Side-chain swaps in a minibinder against a flavodoxin-like protein

The target is a flavodoxin-like domain-containing protein from Euryarchaeota.

Target sequence: MKTIIIYKSYHHMNTEKVARAMAETMNATLVRVEDVKPGELEGYELVGFGSGIYGGKTHRDILKLVDEIDPMDKKVFIFSTSGIHGENYHDLLIEKLKFKGAEIMGEFNCPGEVRPLGLNLDLKGPLGWFMGKNKGHPNEMDLNNARIFAESIIKS

Starting binder sequence: MTEAELLFAEAKQVIMRYDLLDQDYEDAKHAKGGDKPRMKEVMALANEQAAKLRSLDTALAKVLEETGEEEAFKKMAS

Folding the sequences together gives this model.
Amino acid sequence: MKTIIIYKSYHHMNTEKVARAMAETMNATLVRVEDVKPGELEGYELVGFGSGIYGGKTHRDILKLVDEIDPMDKKVFIFSTSGIHGENYHDLLIEKLKFKGAEIMGEFNCPGEVRPLGLNLDLKGPLGWFMGKNKGHPNEMDLNNARIFAESIIKS
Amino acid sequence: MTEAELLFAEAKQVIMRYDLLDQDYEDAKHAKGGDKPRMKEVMALANEQAAKLRSLDTALAKVLEETGEEEAFKKMAS
Repeated sequence: MKTIIIYKSYHHMNTEKVARAMAETMNATLVRVEDVKPGELEGYELVGFGSGIYGGKTHRDILKLVDEIDPMDKKVFIFSTSGIHGENYHDLLIEKLKFKGAEIMGEFNCPGEVRPLGLNLDLKGPLGWFMGKNKGHPNEMDLNNARIFAESIIKS
Repeated sequence: MTEAELLFAEAKQVIMRYDLLDQDYEDAKHAKGGDKPRMKEVMALANEQAAKLRSLDTALAKVLEETGEEEAFKKMAS
């Protein structure tokens, strides 16, 4: 199944690590969302979308790309990294993809480091512990879980 | 709802707002030539959220110490 994985990842590389592990497993073309060209998706049967979670949802660049693409009859899967455990992070993206005619094959999420934007938060109490507990994530277990997920998507 | 649970819920909302500001900052940084006035504006807003997080951290630490709920908090927040 010819596969492309589209991702948004900042300098912290959380989501890129997951995207790369999946792409290697799936033998997929890996592309940053800002590098997607008009019509590039046409040759692919399976499309992956991934980013960090911001404000409880997928990165707005991924959401905007999906709004701008033509309706599709393709299989899709969704992945993310997040600093806070939560549910329904992918709901808006799934809604947009379904509106475009895509078939949702699965969703994946794992922990990622919480990274303050250049500010010294210096949290010495329970919130410092809470925000710091994801240090080192995504780790090897997370990446292995991402590979297992990718295998399940290919085999479905 | 315990006072600790309410403070933590508020802290999670502040963290979510902070995540959105991180996104805004990166977009301004990568705009054509970098949008320095916007970066400065976003940083000011982020500093406000950071100050709120510090206040919530202090308040939550006090409540957990007074109630003895430190380990229960860590289990719940895991």

Every structure and every change in binding described here is a prediction, with nothing measured.

The first design applies R54->E/K74->R to the starting binder, the initial incumbent. R54 in helix 2 hydrogen-bonds to the target backbone at N120 and L121 and rests on target L123, while K74 in helix 3 lies against target W129. Predicted affinity is similar to the incumbent's, and neither swap is kept. E54 still meets L123 and R74 still meets W129. The two backbone bonds vanish, which suggests they contribute little.

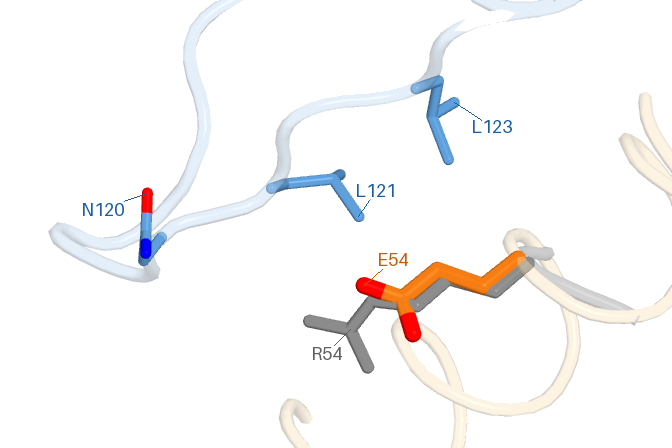
R54->E beside target N120, L121 and L123, with the old side chain gray, the new one orange and target residues blue. Each close-up shows one of several predicted models, with close polar atoms joined by dashes; the text follows the consensus of the predictions, so the two can differ.

D19->Q changes a helix 1 aspartate that touches target Y54. The computed interface is better than the incumbent's, and this design takes its place. Q19 keeps the Y54 contact and adds a hydrogen bond to the backbone of target G55. Glutamine is longer, neutral and able to donate hydrogen bonds, which probably suits this loop better than a short carboxylate does.

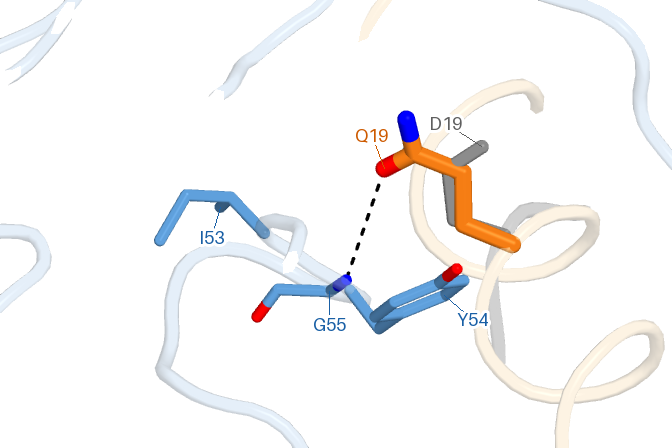
D19->Q with target I53, Y54 and G55.

Y18->A/E26->Y alters two helix 1 positions. Y18 lies across target P116, L117, L119 and L121, and E26 touches target Y10. The pair is a predicted gain for binding, and both swaps carry forward. A18 retains only P116, while Y26 reaches target K8 as well as Y10, and binder A46 meets target L117. Removing a bulky ring may let the target loop settle closer, or the new ring may pack better on Y10; the design cannot separate the two.

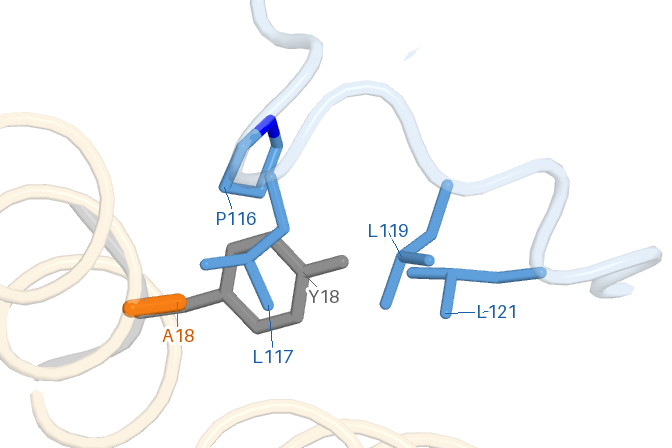
Y18->A with target P116, L117, L119 and L121.

In A11->V/D57->E, both positions border target L127. A11 touches it from helix 1, while D57 in helix 2 nestles against target L123, G125 and L127 and hydrogen-bonds to the backbone of K124, G125 and L127. The modelled interface is less stable, so the incumbent stays. V11 keeps its contact, E57 trades the K124 bond for one to target G128, and binder F8 loses L127. The longer acid may sit out of register with the loop, though crowding by valine could also contribute.

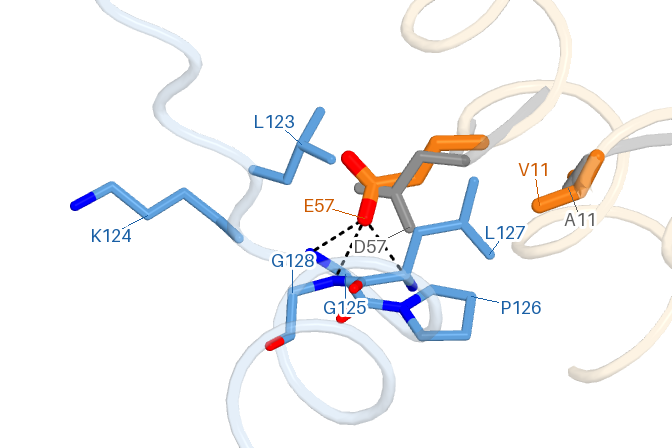
A11->V/D57->E with the target stretch from L123 to G128.

K12->A trims a helix 1 lysine that leans on target I84. With this swap, the predicted complex appears less stable than the incumbent, and lysine is retained. A12 has no consistent partner on the target, and binder M16 and Y26 lose target G55 and K8, respectively. The hydrocarbon stem of lysine probably gives I84 useful cover that a methyl group cannot supply.

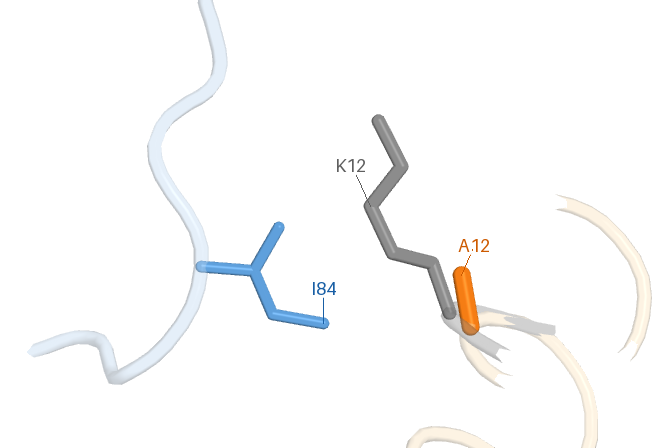
K12->A with target I84.

The next design is M16->Y/D57->L. M16 in helix 1 rests on target G55, and D57 holds its three bonds to the target backbone. Predicted affinity is far lower than the incumbent's, and both swaps are dropped. Y16 covers target G55 and G56. L57 touches target L123, L127 and M131 but makes no hydrogen bonds, and binder F8 and A11 lose L127. Leaving the loop backbone without a polar partner is a likely cost, although the tyrosine's share is unknown.

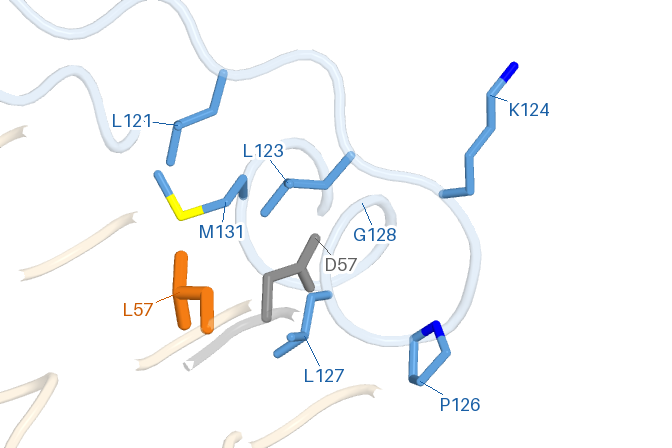
D57->L among target L123, K124, L127 and M131.

L20->Q/A77->I replaces a helix 1 leucine lying on target G55 and a helix 3 alanine against target F130. The computed interface is far worse than that of the incumbent, which stands. Q20 only grazes target Y54 and R60, and binder Q23 loses its hold on R60. I77 contacts target W129 and F130, with a backbone hydrogen bond to target K133. Lost nonpolar cover over G55, an awkward branched side chain at 77, or both may be responsible.

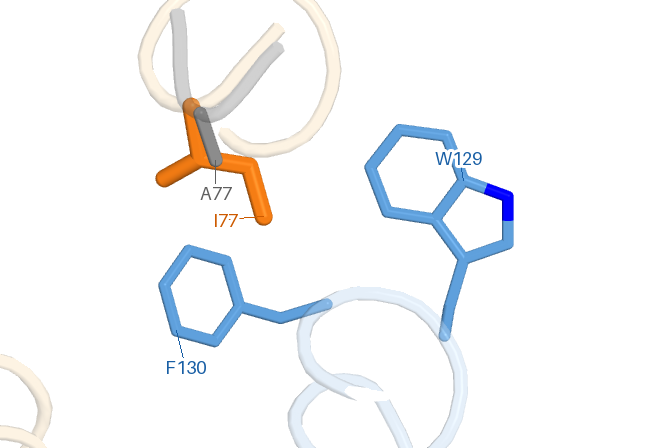
A77->I with target W129 and F130.

F8->L/D22->E falls within helix 1. F8 contacts target L127 and F130, while D22 touches target P116 and L117 and bonds to the L117 backbone. This is a gain for modelled binding, and the design becomes the incumbent. L8 keeps only F130. E22 preserves the aspartate's contacts and extends to target Y10. Binder K12 now reaches F130, and binder Q19 bonds to the target backbone at I53 and G55. The helix may seat better overall, but neither swap can be credited alone.

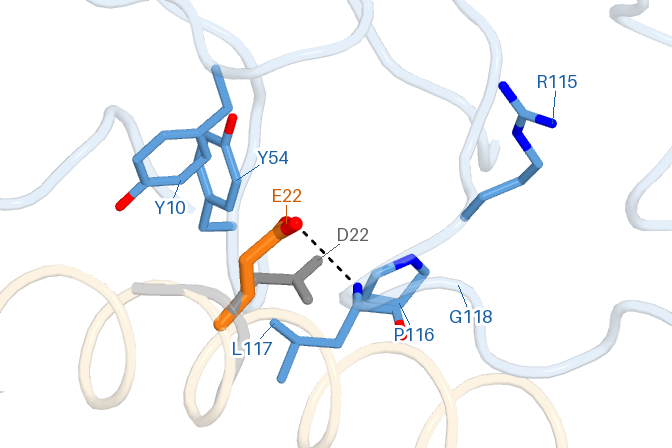
D22->E with target Y10, Y54, P116 and L117.

E22->M/D57->S exchanges two acids that bond to the target backbone, E22 at L117 and D57 at K124, G125 and L127. The interface is predicted to be less stable, and the acids stay. M22 still touches target Y10 and L117 but forms no hydrogen bond, and S57 keeps only the bond to K124. Both sites seem to prefer a carboxylate, though the cost cannot be divided between them.

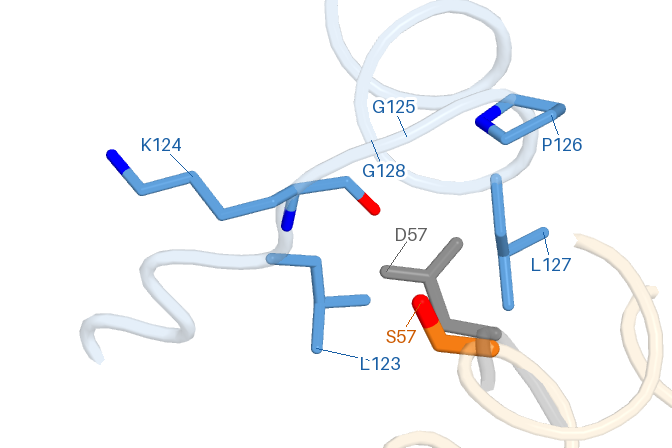
D57->S with target residues L123 through G128.

A77->W puts a large ring near the end of helix 3, where alanine touches target W129 and F130. The modelled complex appears less stable than the incumbent, so alanine remains. W77 meets the same two residues and gains no new partner. The contacts do not explain the loss; there may simply be little room for bulk here.

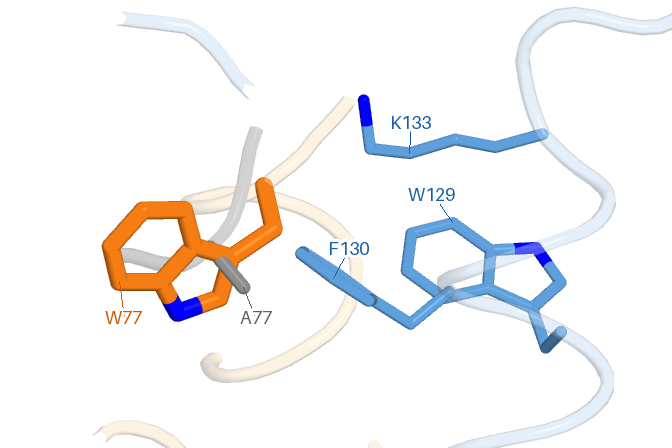
A77->W with target W129, F130 and K133.

L53->F enlarges a helix 2 residue set among target L123, L127 and M131. Expected affinity is similar to the incumbent's, and leucine stays. F53 adds target L119 and L121, but binder Q19 and E22 lose target P116, and E22 loses its bond to target L117. Extra hydrophobic packing on one part of the loop may be offset by a looser grip on another.

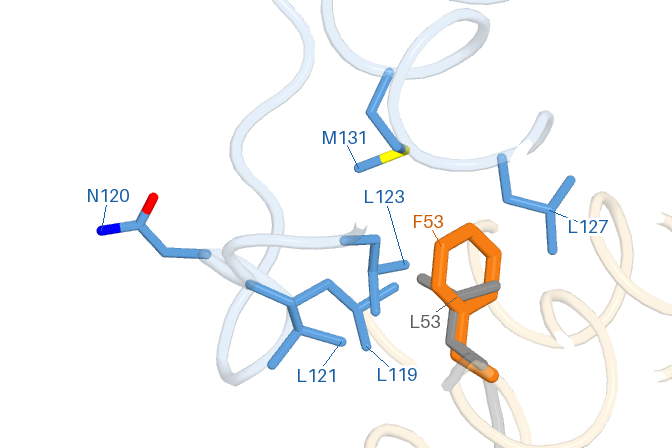
L53->F among target L119, L121, L123, L127 and M131.

K74->L/A77->M changes helix 3, where K74 lies along target W129 and A77 meets both W129 and F130. The predicted interface is worse than the incumbent's, and the pair is set aside. L74 keeps W129, but M77 touches only F130, and binder F73 also loses W129. This fits a preference for a small residue at 77, without ruling out a cost from L74.

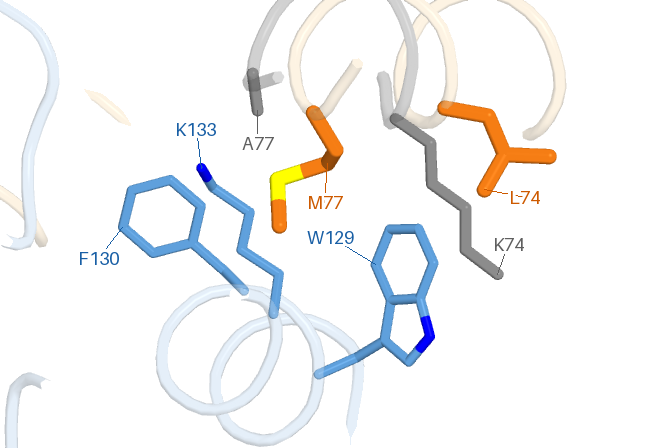
K74->L/A77->M with target W129, F130 and K133.

A11->M/N47->H involves the helix 1 alanine beside target L127 and a helix 2 asparagine that has no lasting target contact in the incumbent. The result is a large predicted loss for binding, and neither swap is kept. M11 reaches target L127 and F130, while H47 just brushes target L119. Binder K12, Q19 and A46 lose target F130, P116 and L119, respectively. Methionine may displace its neighbors, but the contacts do not clearly account for so large a drop.

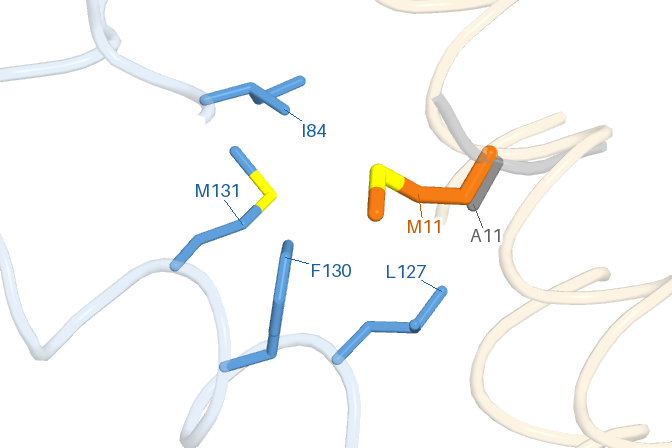
A11->M with target I84, L127, F130 and M131.

In D24->N/F73->I, the helix 1 aspartate starts with a salt bridge to target R60, and the helix 3 phenylalanine sits against target P126 and W129. The computed interface is much less stable, leaving the incumbent in place. N24 makes a neutral hydrogen bond to R60, I73 falls out of steady contact, and binder Q19 loses target I53, Y54 and G55. Giving up the charge pair and the aromatic packing could each plausibly hurt.

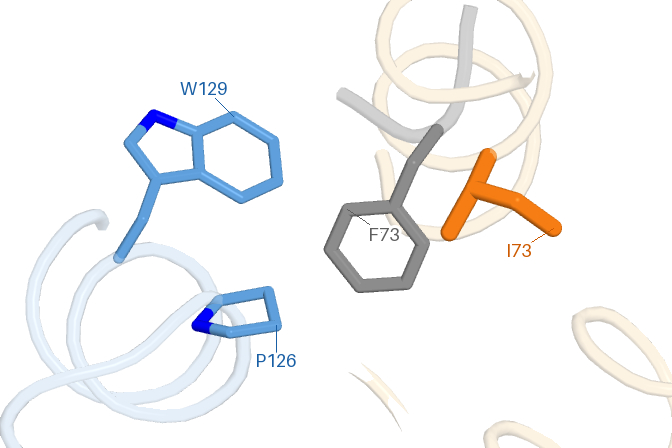
F73->I with target P126 and W129.

A18->L/Y26->E revisits two helix 1 positions. A18 now touches target P116 and L119, while Y26 contacts target Y10 and H11 and hydrogen-bonds to the histidine. The predicted complex appears about as stable as the incumbent, which is retained. L18 touches only P116, and E26 only Y10. Tyrosine at 26 therefore looks dispensable, hinting that the earlier gain owes something to removing Y18, although the present swaps could be compensating for each other.

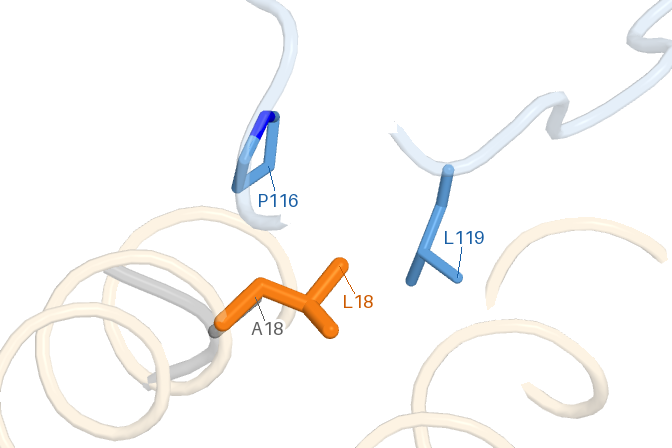
A18->L with target P116 and L119.

R54->M/D57->R alters adjacent turns of helix 2, where R54 rests on target L123 and D57 bonds to the target backbone at K124, G125 and L127. Predicted affinity is far lower than the incumbent's, and the design is discarded. M54 touches target D122, and R57 forms a salt bridge with it, but all three backbone bonds are gone. The new charge pair apparently cannot replace a carboxylate that probably accepts bonds from backbone NH groups at the start of a target helix.

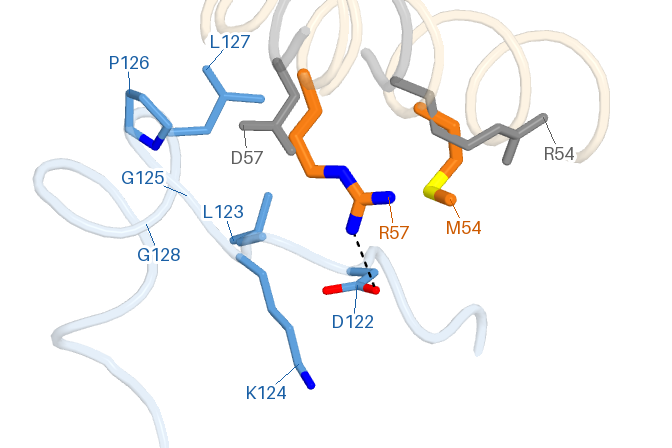
R54->M/D57->R with target residues D122 through G128.

R54->N shortens the helix 2 arginine lying on target L123. The modelled interface is likely equal to that of the incumbent, so arginine stays. N54 keeps the same contact, suggesting that neither length nor positive charge matters much here, in line with the earlier glutamate at this position.

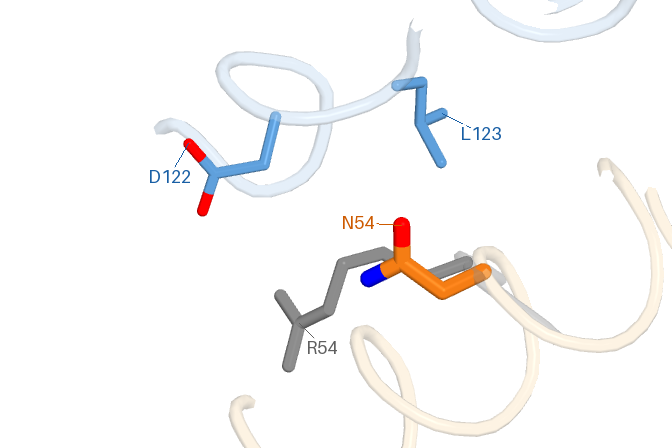
R54->N with target D122 and L123.

The best design overall carries F8->L/Y18->A/D19->Q/D22->E/E26->Y. It is predicted to bind far better than the start, and its interface is modelled with confidence.

Final binder sequence: MTEAELLLAEAKQVIMRAQLLEQDYYDAKHAKGGDKPRMKEVMALANEQAAKLRSLDTALAKVLEETGEEEAFKKMAS

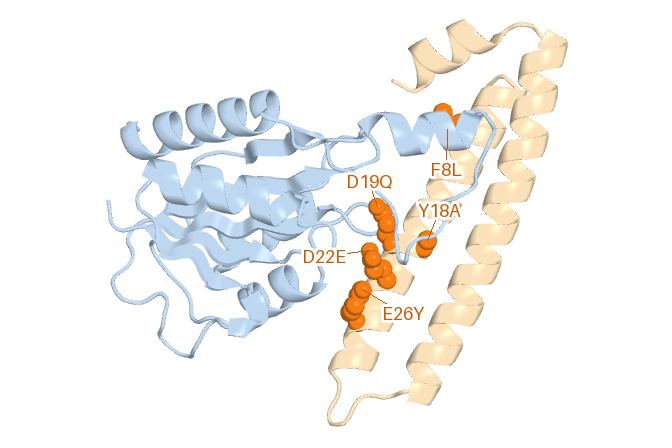
The whole final complex, with the target pale blue, the binder pale orange and side chains that differ from the start as orange spheres.

The predictions favor a binder that pairs polar side chains with the target's exposed backbone. Glutamine at binder position 19, the only gain traced to a single swap, bonds to target I53 and G55. Glutamate at 22 bonds to target L117, and aspartate at 57 to target K124, G125 and L127. Every design replacing that aspartate fares worse, though each also carries a second swap. Acids at binder 24 and 27 pair with target R60.

Around these anchors, the predictions favor nonpolar packing of the right size: a long side chain such as lysine at binder 12 over target I84 and, on the evidence of paired swaps, leucine at 20 over target G55 and an aromatic ring at 73 against target P126 and W129. Binder positions 11 and 77 do best as alanine among the residues tried, while 53 accepts leucine or phenylalanine, and 26 and 54 appear tolerant. The changes to avoid are added bulk at 11 or 77, truncation at 12, and trading backbone hydrogen bonds for a new hydrophobic contact or salt bridge.